# Substitutions in a minibinder against a response regulator receiver protein

The target is a response regulator receiver protein.

Target sequence: MKKYDFLILGKNQSILEILIRLVNANENWNAVGFNHEKLAQDYFLENKPDFVLLSSGIEKNIEEEFTEFCLKIHPDVEVIEHFGGGSGLLQSEILDRLYKKGKL

Starting binder sequence: MPQKLVTDLYKNGELIYSDEVDAEDSFAEYKEKYPVQFDGSIIILIYRMLDNEFKVEFKMENGIPRVTRTEEIKKGKEDIILRVYNADEQ

Modelled complex:
Amino acid sequence: MKKYDFLILGKNQSILEILIRLVNANENWNAVGFNHEKLAQDYFLENKPDFVLLSSGIEKNIEEEFTEFCLKIHPDVEVIEHFGGGSGLLQSEILDRLYKKGKL
Amino acid sequence: MPQKLVTDLYKNGELIYSDEVDAEDSFAEYKEKYPVQFDGSIIILIYRMLDNEFKVEFKMENGIPRVTRTEEIKKGKEDIILRVYNADEQ
Repeated sequence: MKKYDFLILGKNQSILEILIRLVNANENWNAVGFNHEKLAQDYFLENKPDFVLLSSGIEKNIEEEFTEFCLKIHPDVEVIEHFGGGSGLLQSEILDRLYKKGKL
Repeated sequence: MPQKLVTDLYKNGELIYSDEVDAEDSFAEYKEKYPVQFDGSIIILIYRMLDNEFKVEFKMENGIPRVTRTEEIKKGKEDIILRVYNADEQ
């Protein structure tokens, strides 16, 4: 079974922990989360995860800068900008991205 | 025992993905943003799957989402069926 790694950036710690739990509910997905951009950048450089999830509450300029950073280093990364739309919407976005890449 | 929200994805009649999460986690960011309005709200989300679109309606009760309606609103090239439901209602 194919495994996917996720990096989650979120400024609200309690929400970040929930997002990690939501992603990790799928046994083939593994999430690591950070509440500081610098720590997330360091992790991204070392690990090049398949997905980056940006929690709501991050300022738009920071979202844009972080997204540009990730895409410059790893152009195939899927960046999902979010959203409080629930676990089904997150799962739907992840599955659609995987399907478009031929991974489903 | 926590209520589960289940997501099933079918492609051409075959189940290709299934997952479940605690329903109380599902709209946590939304609840934090709109805590006074959460219970009693009706929230409609559009799920997109390879040009297929599904409208899923949730009613928020006692801190959790209850799926009240699912409707395919756009059919894409592939035969994709999305089901979102509360585990105790299946």

All structures and binding effects here are model predictions, so experiments might show something different.

## 1. L9I

What happens to target binding when the binder carries L9I?

Result: Predicted binding stays level. Leucine and isoleucine both only graze target Leu95. Hydrogen bonds to target Ser87, Gln91 and Ser92 disappear elsewhere without evident cost. The starting design remains the parent sequence, the best so far.

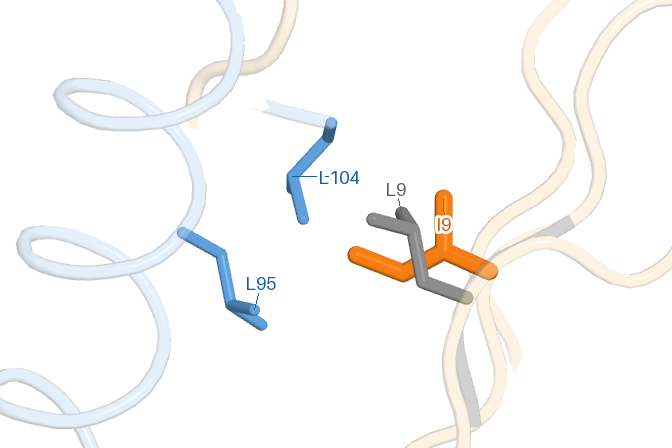
L9I beside target Leu95 and Leu104, with the old side chain gray, the new one orange and target residues blue. Dashes in these pictures mark polar contacts in a single prediction; the discussion ignores those that don't recur across predictions.

## 2. R48H

Could you say whether the binder attaches better after R48H?

Result: No, it is predicted to attach about as before. In binder strand 3, a backbone hydrogen bond to target Ser92 gives way to faint contact with Ser92 and Asp96. Arg48 stays.

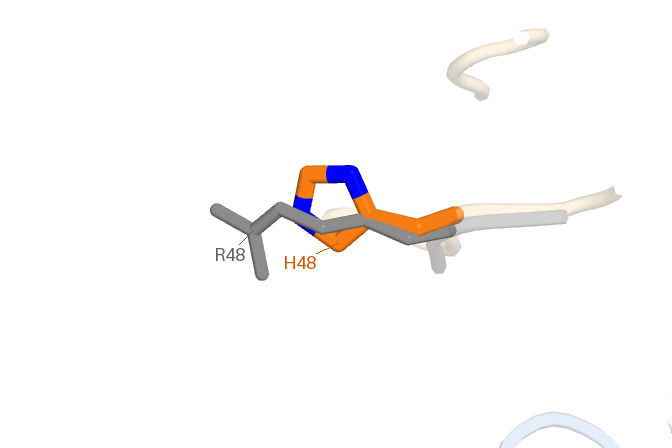
Close-up of R48H.

## 3. L5A + E78R

Is this binder improved by L5A + E78R?

Result: It appears not; predicted binding worsens. Binder Leu5 only brushes target Ser87, and binder Glu78 has no stable partner. The variant cannot be placed reliably, so contacts do not explain the decline. Neither substitution is kept.

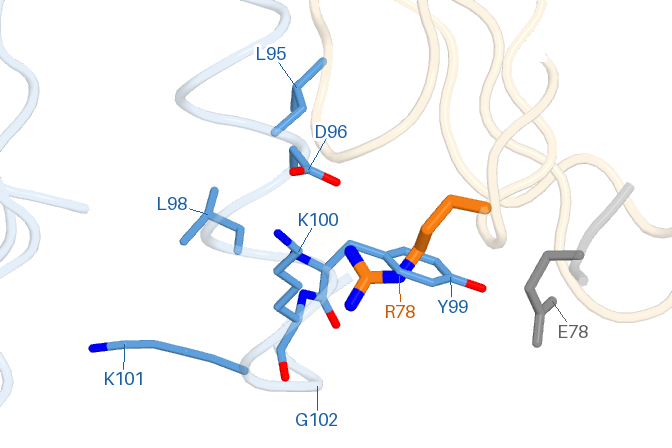
E78R laid onto the parent's pose, near target Asp96, Tyr99 and Lys100.

## 4. L50G

What happens to binding with L50G?

Result: Predicted binding improves greatly. Binder Leu50, in a loop, rests against target Tyr99 and hydrogen-bonds through its backbone to target Asp96; glycine merely grazes Tyr99. Other contacts also vanish, leaving the gain unexplained, though glycine may relieve loop strain. L50G joins the parent sequence.

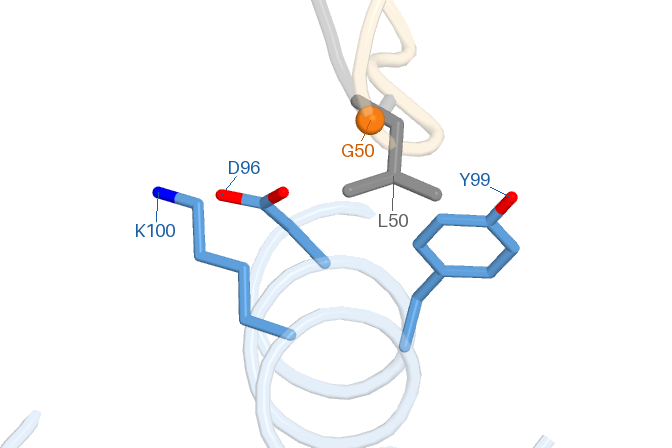
L50G beside target Asp96, Tyr99 and Lys100.

## 5. E32G

Does the binder attach better after E32G?

Result: No, it is predicted to attach far less well. Glu32, in binder helix 1, lies against target Ile15, whereas glycine only skims target Gly84. The binder shifts, gaining hydrogen bonds elsewhere but losing packing on target Ile18, Leu22 and Trp29. Glycine plausibly removes a support and loosens the helix. Glu32 stays.

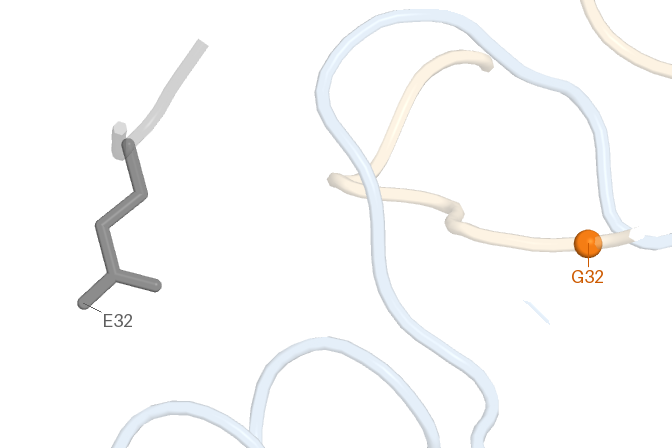
E32G, with the old binder laid onto the new pose.

## 6. V21E

Is this binder improved by V21E?

Result: It appears not; modelled binding worsens. Both side chains reach target Leu22 from binder strand 2, but a charged group probably suits that hydrophobic neighbor less well. Val21 stays.

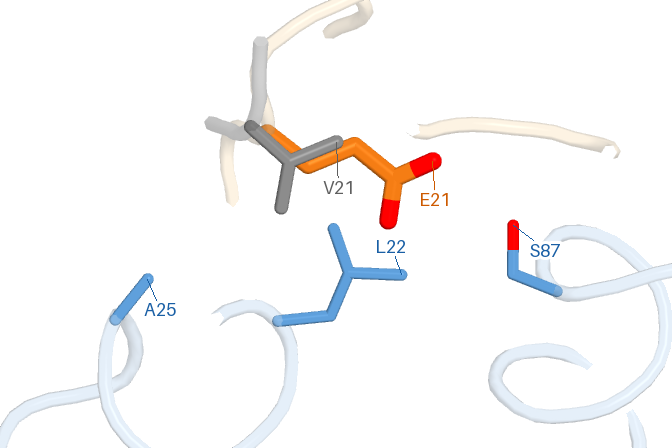
V21E beside target Leu22, Ala25 and Ser87.

## 7. V21S + E29F

What happens when the binder carries V21S + E29F?

Result: Predicted binding deteriorates. Binder Ser21 loses valine's packing against target Leu22. In helix 1, binder Phe29 meets target Ile15, Gly84 and Gly85 but cannot make glutamate's hydrogen bonds to target Ser55 and Ser56. Either loss could matter, and neither substitution is kept.

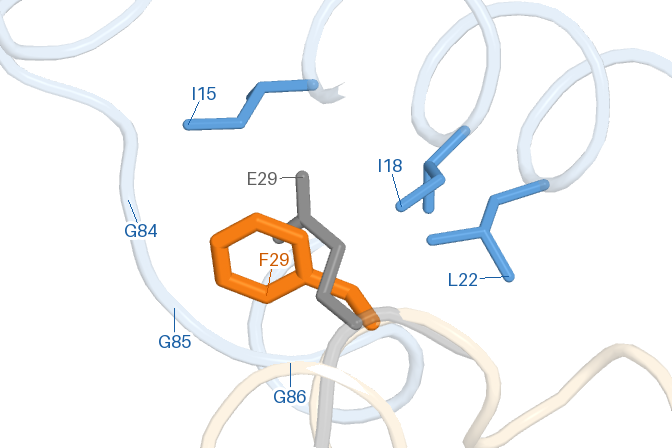
E29F near target Ile15, Gly84 and Gly85, with the old binder laid onto the new pose.

## 8. D19N

Could you say whether the binder attaches better after D19N?

Result: Yes, it is predicted to attach better. In strand 2, binder Asn19 keeps aspartate's packing on target Asn26 and adds a hydrogen bond to target Gln91. The amide may help because it can both donate and accept such bonds. Binder Tyr47 also gains a bond to Gln91, while binder Tyr17 loses one to Asn26. D19N joins the parent sequence.

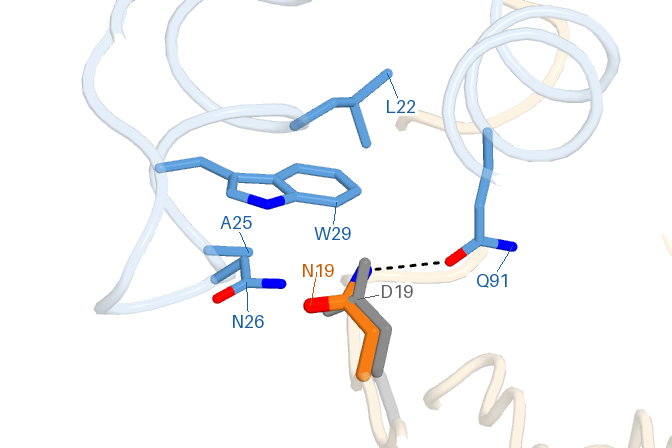
D19N beside target Asn26, Trp29 and Gln91.

## 9. D25P

Is this binder improved by D25P?

Result: It appears not; predicted binding worsens sharply. From a binder loop, Asp25 forms a salt bridge with target Arg21, packs against target Ile18 and Leu22, and makes a backbone hydrogen bond to target Ser87. Proline keeps none of these, and the binder shifts. Lost charge and a constrained backbone may both contribute. Asp25 stays.

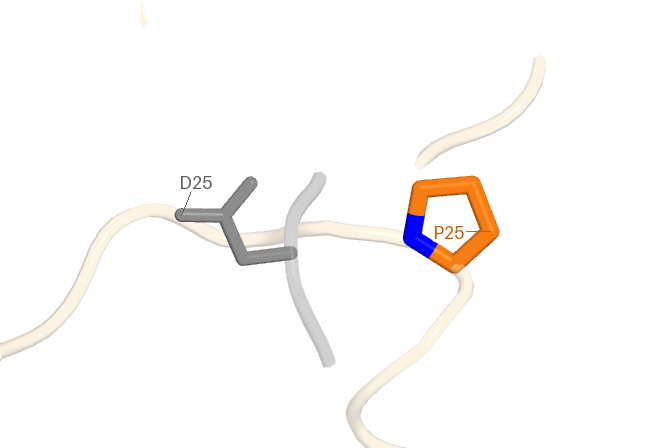
D25P, with the old binder laid onto the new pose.

## 10. R48H

What happens to binding when the current parent sequence carries R48H?

Result: Predicted binding stays level. Arginine grazes target Asp96, and histidine grazes both it and target Ser92, suggesting that neither side chain contributes much. The parent sequence is unchanged.

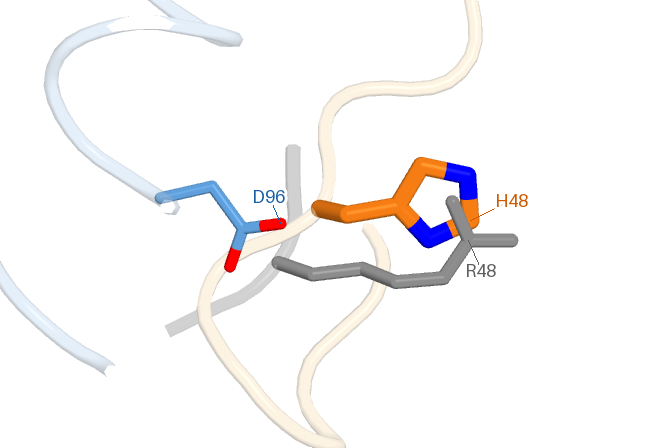
R48H beside target Asp96.

## 11. D25N + E32Q

Does the binder attach better after D25N + E32Q?

Result: No, it is predicted to attach far less well. Binder Asn25 loses the salt bridge to target Arg21 and only brushes Ile18 and Leu22. Binder Gln32 still meets target Ile15 but loses the hydrogen bond to target Asn12. These amides resemble the acids in size, so lost charge is a likely cause, though the two effects cannot be separated. Neither is kept.

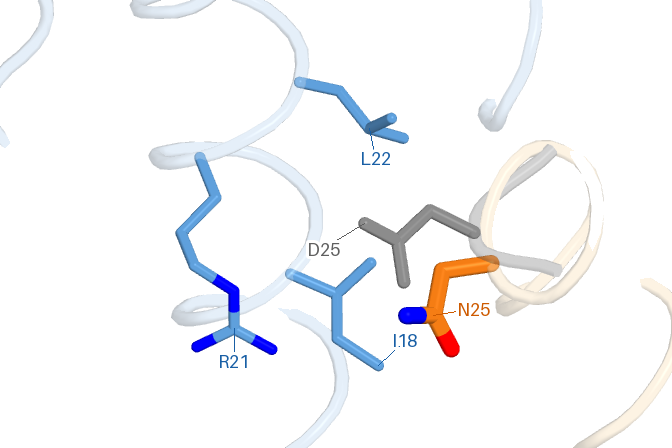
D25N beside target Ile18, Arg21 and Leu22.

## 12. E29Y

Is this binder improved by E29Y?

Result: It appears not; computed binding worsens. Binder Glu29 hydrogen-bonds here to target Ser56 and His82, while tyrosine simply lies against target Gly84. This polar site seems to suit a carboxylate better than an aromatic ring. Glu29 stays.

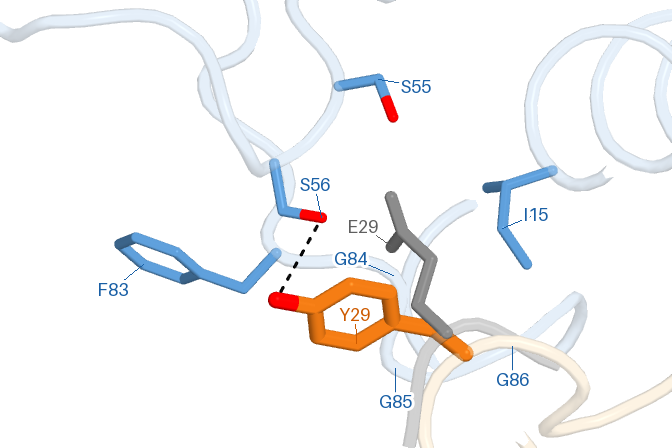
E29Y beside target Ser55, Ser56 and Gly84.

## 13. D25S + A28N

What happens to binding with D25S + A28N?

Result: Predicted binding deteriorates greatly. In the parent sequence, Asp25 pairs with target Arg21, and both Asp25 and the helix residue Ala28 touch target Ile18. The variant has no dependable placement, so lost charge and crowding are only possible explanations. Both substitutions are dropped.

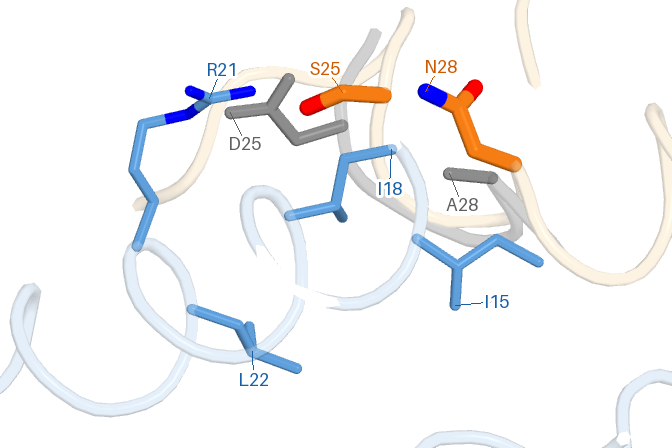
D25S + A28N near target Ile15, Ile18, Arg21 and Leu22.

## 14. Y47T + M49I

Could you say whether the binder attaches better after Y47T + M49I?

Result: Yes, it is predicted to attach better. In strand 3, binder Thr47 gives up tyrosine's contacts with target Gln91 and Leu95, but packs against target Leu89 and Ser92 and hydrogen-bonds to the latter. Binder Ile49 keeps methionine's contacts with target Leu95 and Tyr99 and adds Asp96. Binder Leu9 now also settles against Leu95. Both new residues are beta-branched, which suits strands, but neither can be credited alone. Both join the parent sequence.

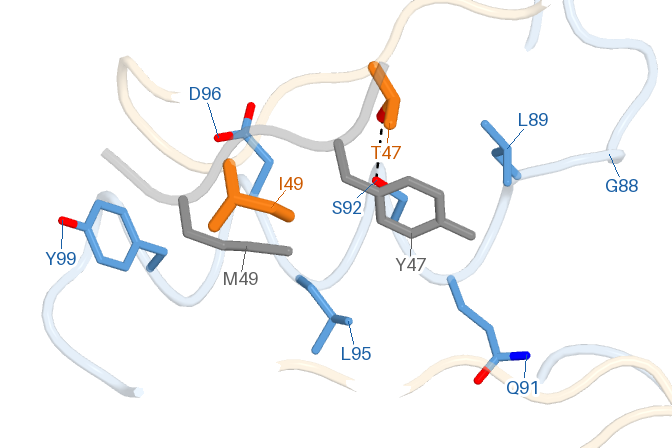
Y47T + M49I beside target Leu89, Ser92, Leu95, Asp96 and Tyr99.

## 15. L9D + E29W

Is this binder improved by L9D + E29W?

Result: It appears not; predicted binding worsens sharply. Binder Leu9 normally meets target Leu95, and binder Glu29 bonds to target Ser55 and Ser56. Charge at a hydrophobic contact and bulk at a polar site could each hurt, but no reliable pose is available to show this. Neither is kept.

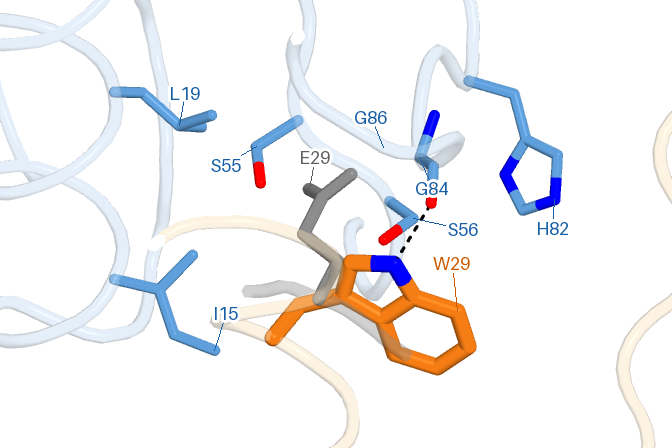
E29W near target Ile15, Ser55, Ser56 and His82.

## 16. E32D

What happens to binding when the binder carries E32D?

Result: Predicted binding stays level. The shorter acid loses the hydrogen bond to target Asn12 but still rests on target Ile15. That bond seems dispensable, or is offset by new packing such as binder Lys33 against target Phe83. Glu32 stays.

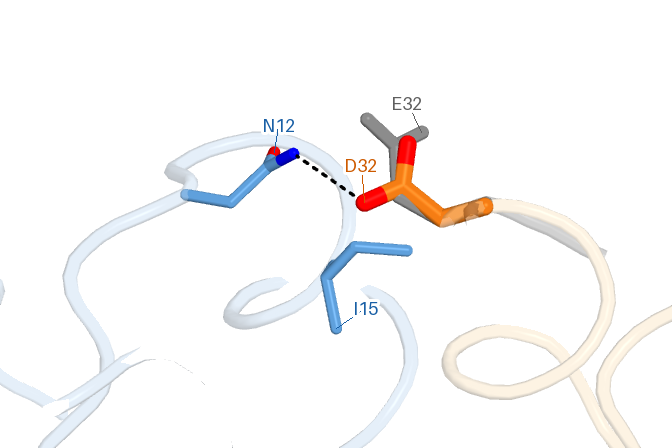
E32D beside target Asn12 and Ile15.

## 17. L9I

Does the current parent sequence attach better after L9I?

Result: No, it is predicted to attach less well. Both side chains meet target Leu95 from strand 1, but binder Lys11 and Glu29 lose hydrogen bonds to the backbones of target Leu104 and Ser56, respectively. Shape may matter more than in variant 1 because this position now packs more closely. Leu9 stays.

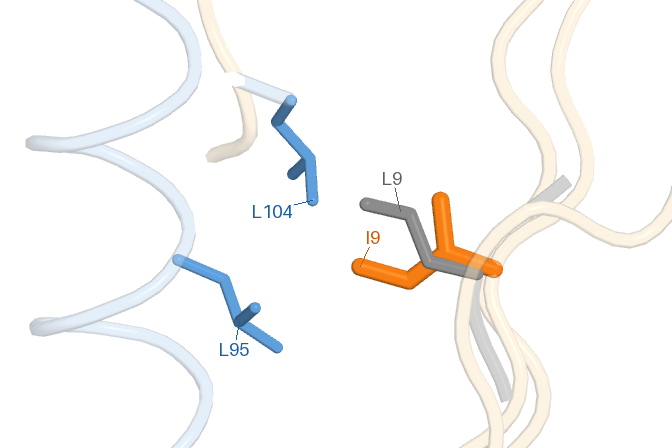
L9I beside target Leu95 and Leu104.

## The resulting design

The best design carries D19N + Y47T + M49I + L50G. It is predicted to bind far better than the start, with a confidently modelled interface.

Final sequence: MPQKLVTDLYKNGELIYSNEVDAEDSFAEYKEKYPVQFDGSIIILITRIGDNEFKVEFKMENGIPRVTRTEEIKKGKEDIILRVYNADEQ

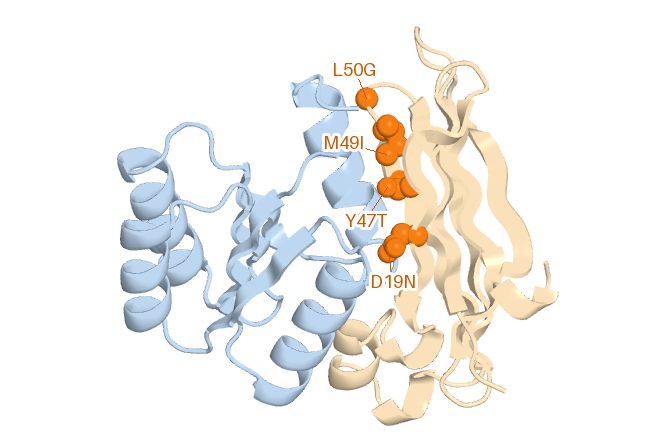
The final complex, with the target pale blue, the binder pale orange and side chains that differ from the start as orange spheres.

## What does this target want from a binder?

The predictions favor acidic residues in and just before binder helix 1: Asp25 for target Arg21, Glu29 for target Ser55 and Ser56, and either acid at position 32 against target Ile15.

Along the binder's strands, they favor hydrophobic Val21 against target Leu22, Leu9 against target Leu95, and an amide at position 19 for target Gln91. Binder Thr47 and Ile49 are favored as a pair against the target stretch from Leu89 to Tyr99, followed by glycine at binder position 50. Position 48 accepts arginine or histidine.

The predictions disfavor replacing binder Asp25, or placing an aromatic ring at 29, glycine at 32, charge at 21, or isoleucine at 9 once that position is closely packed.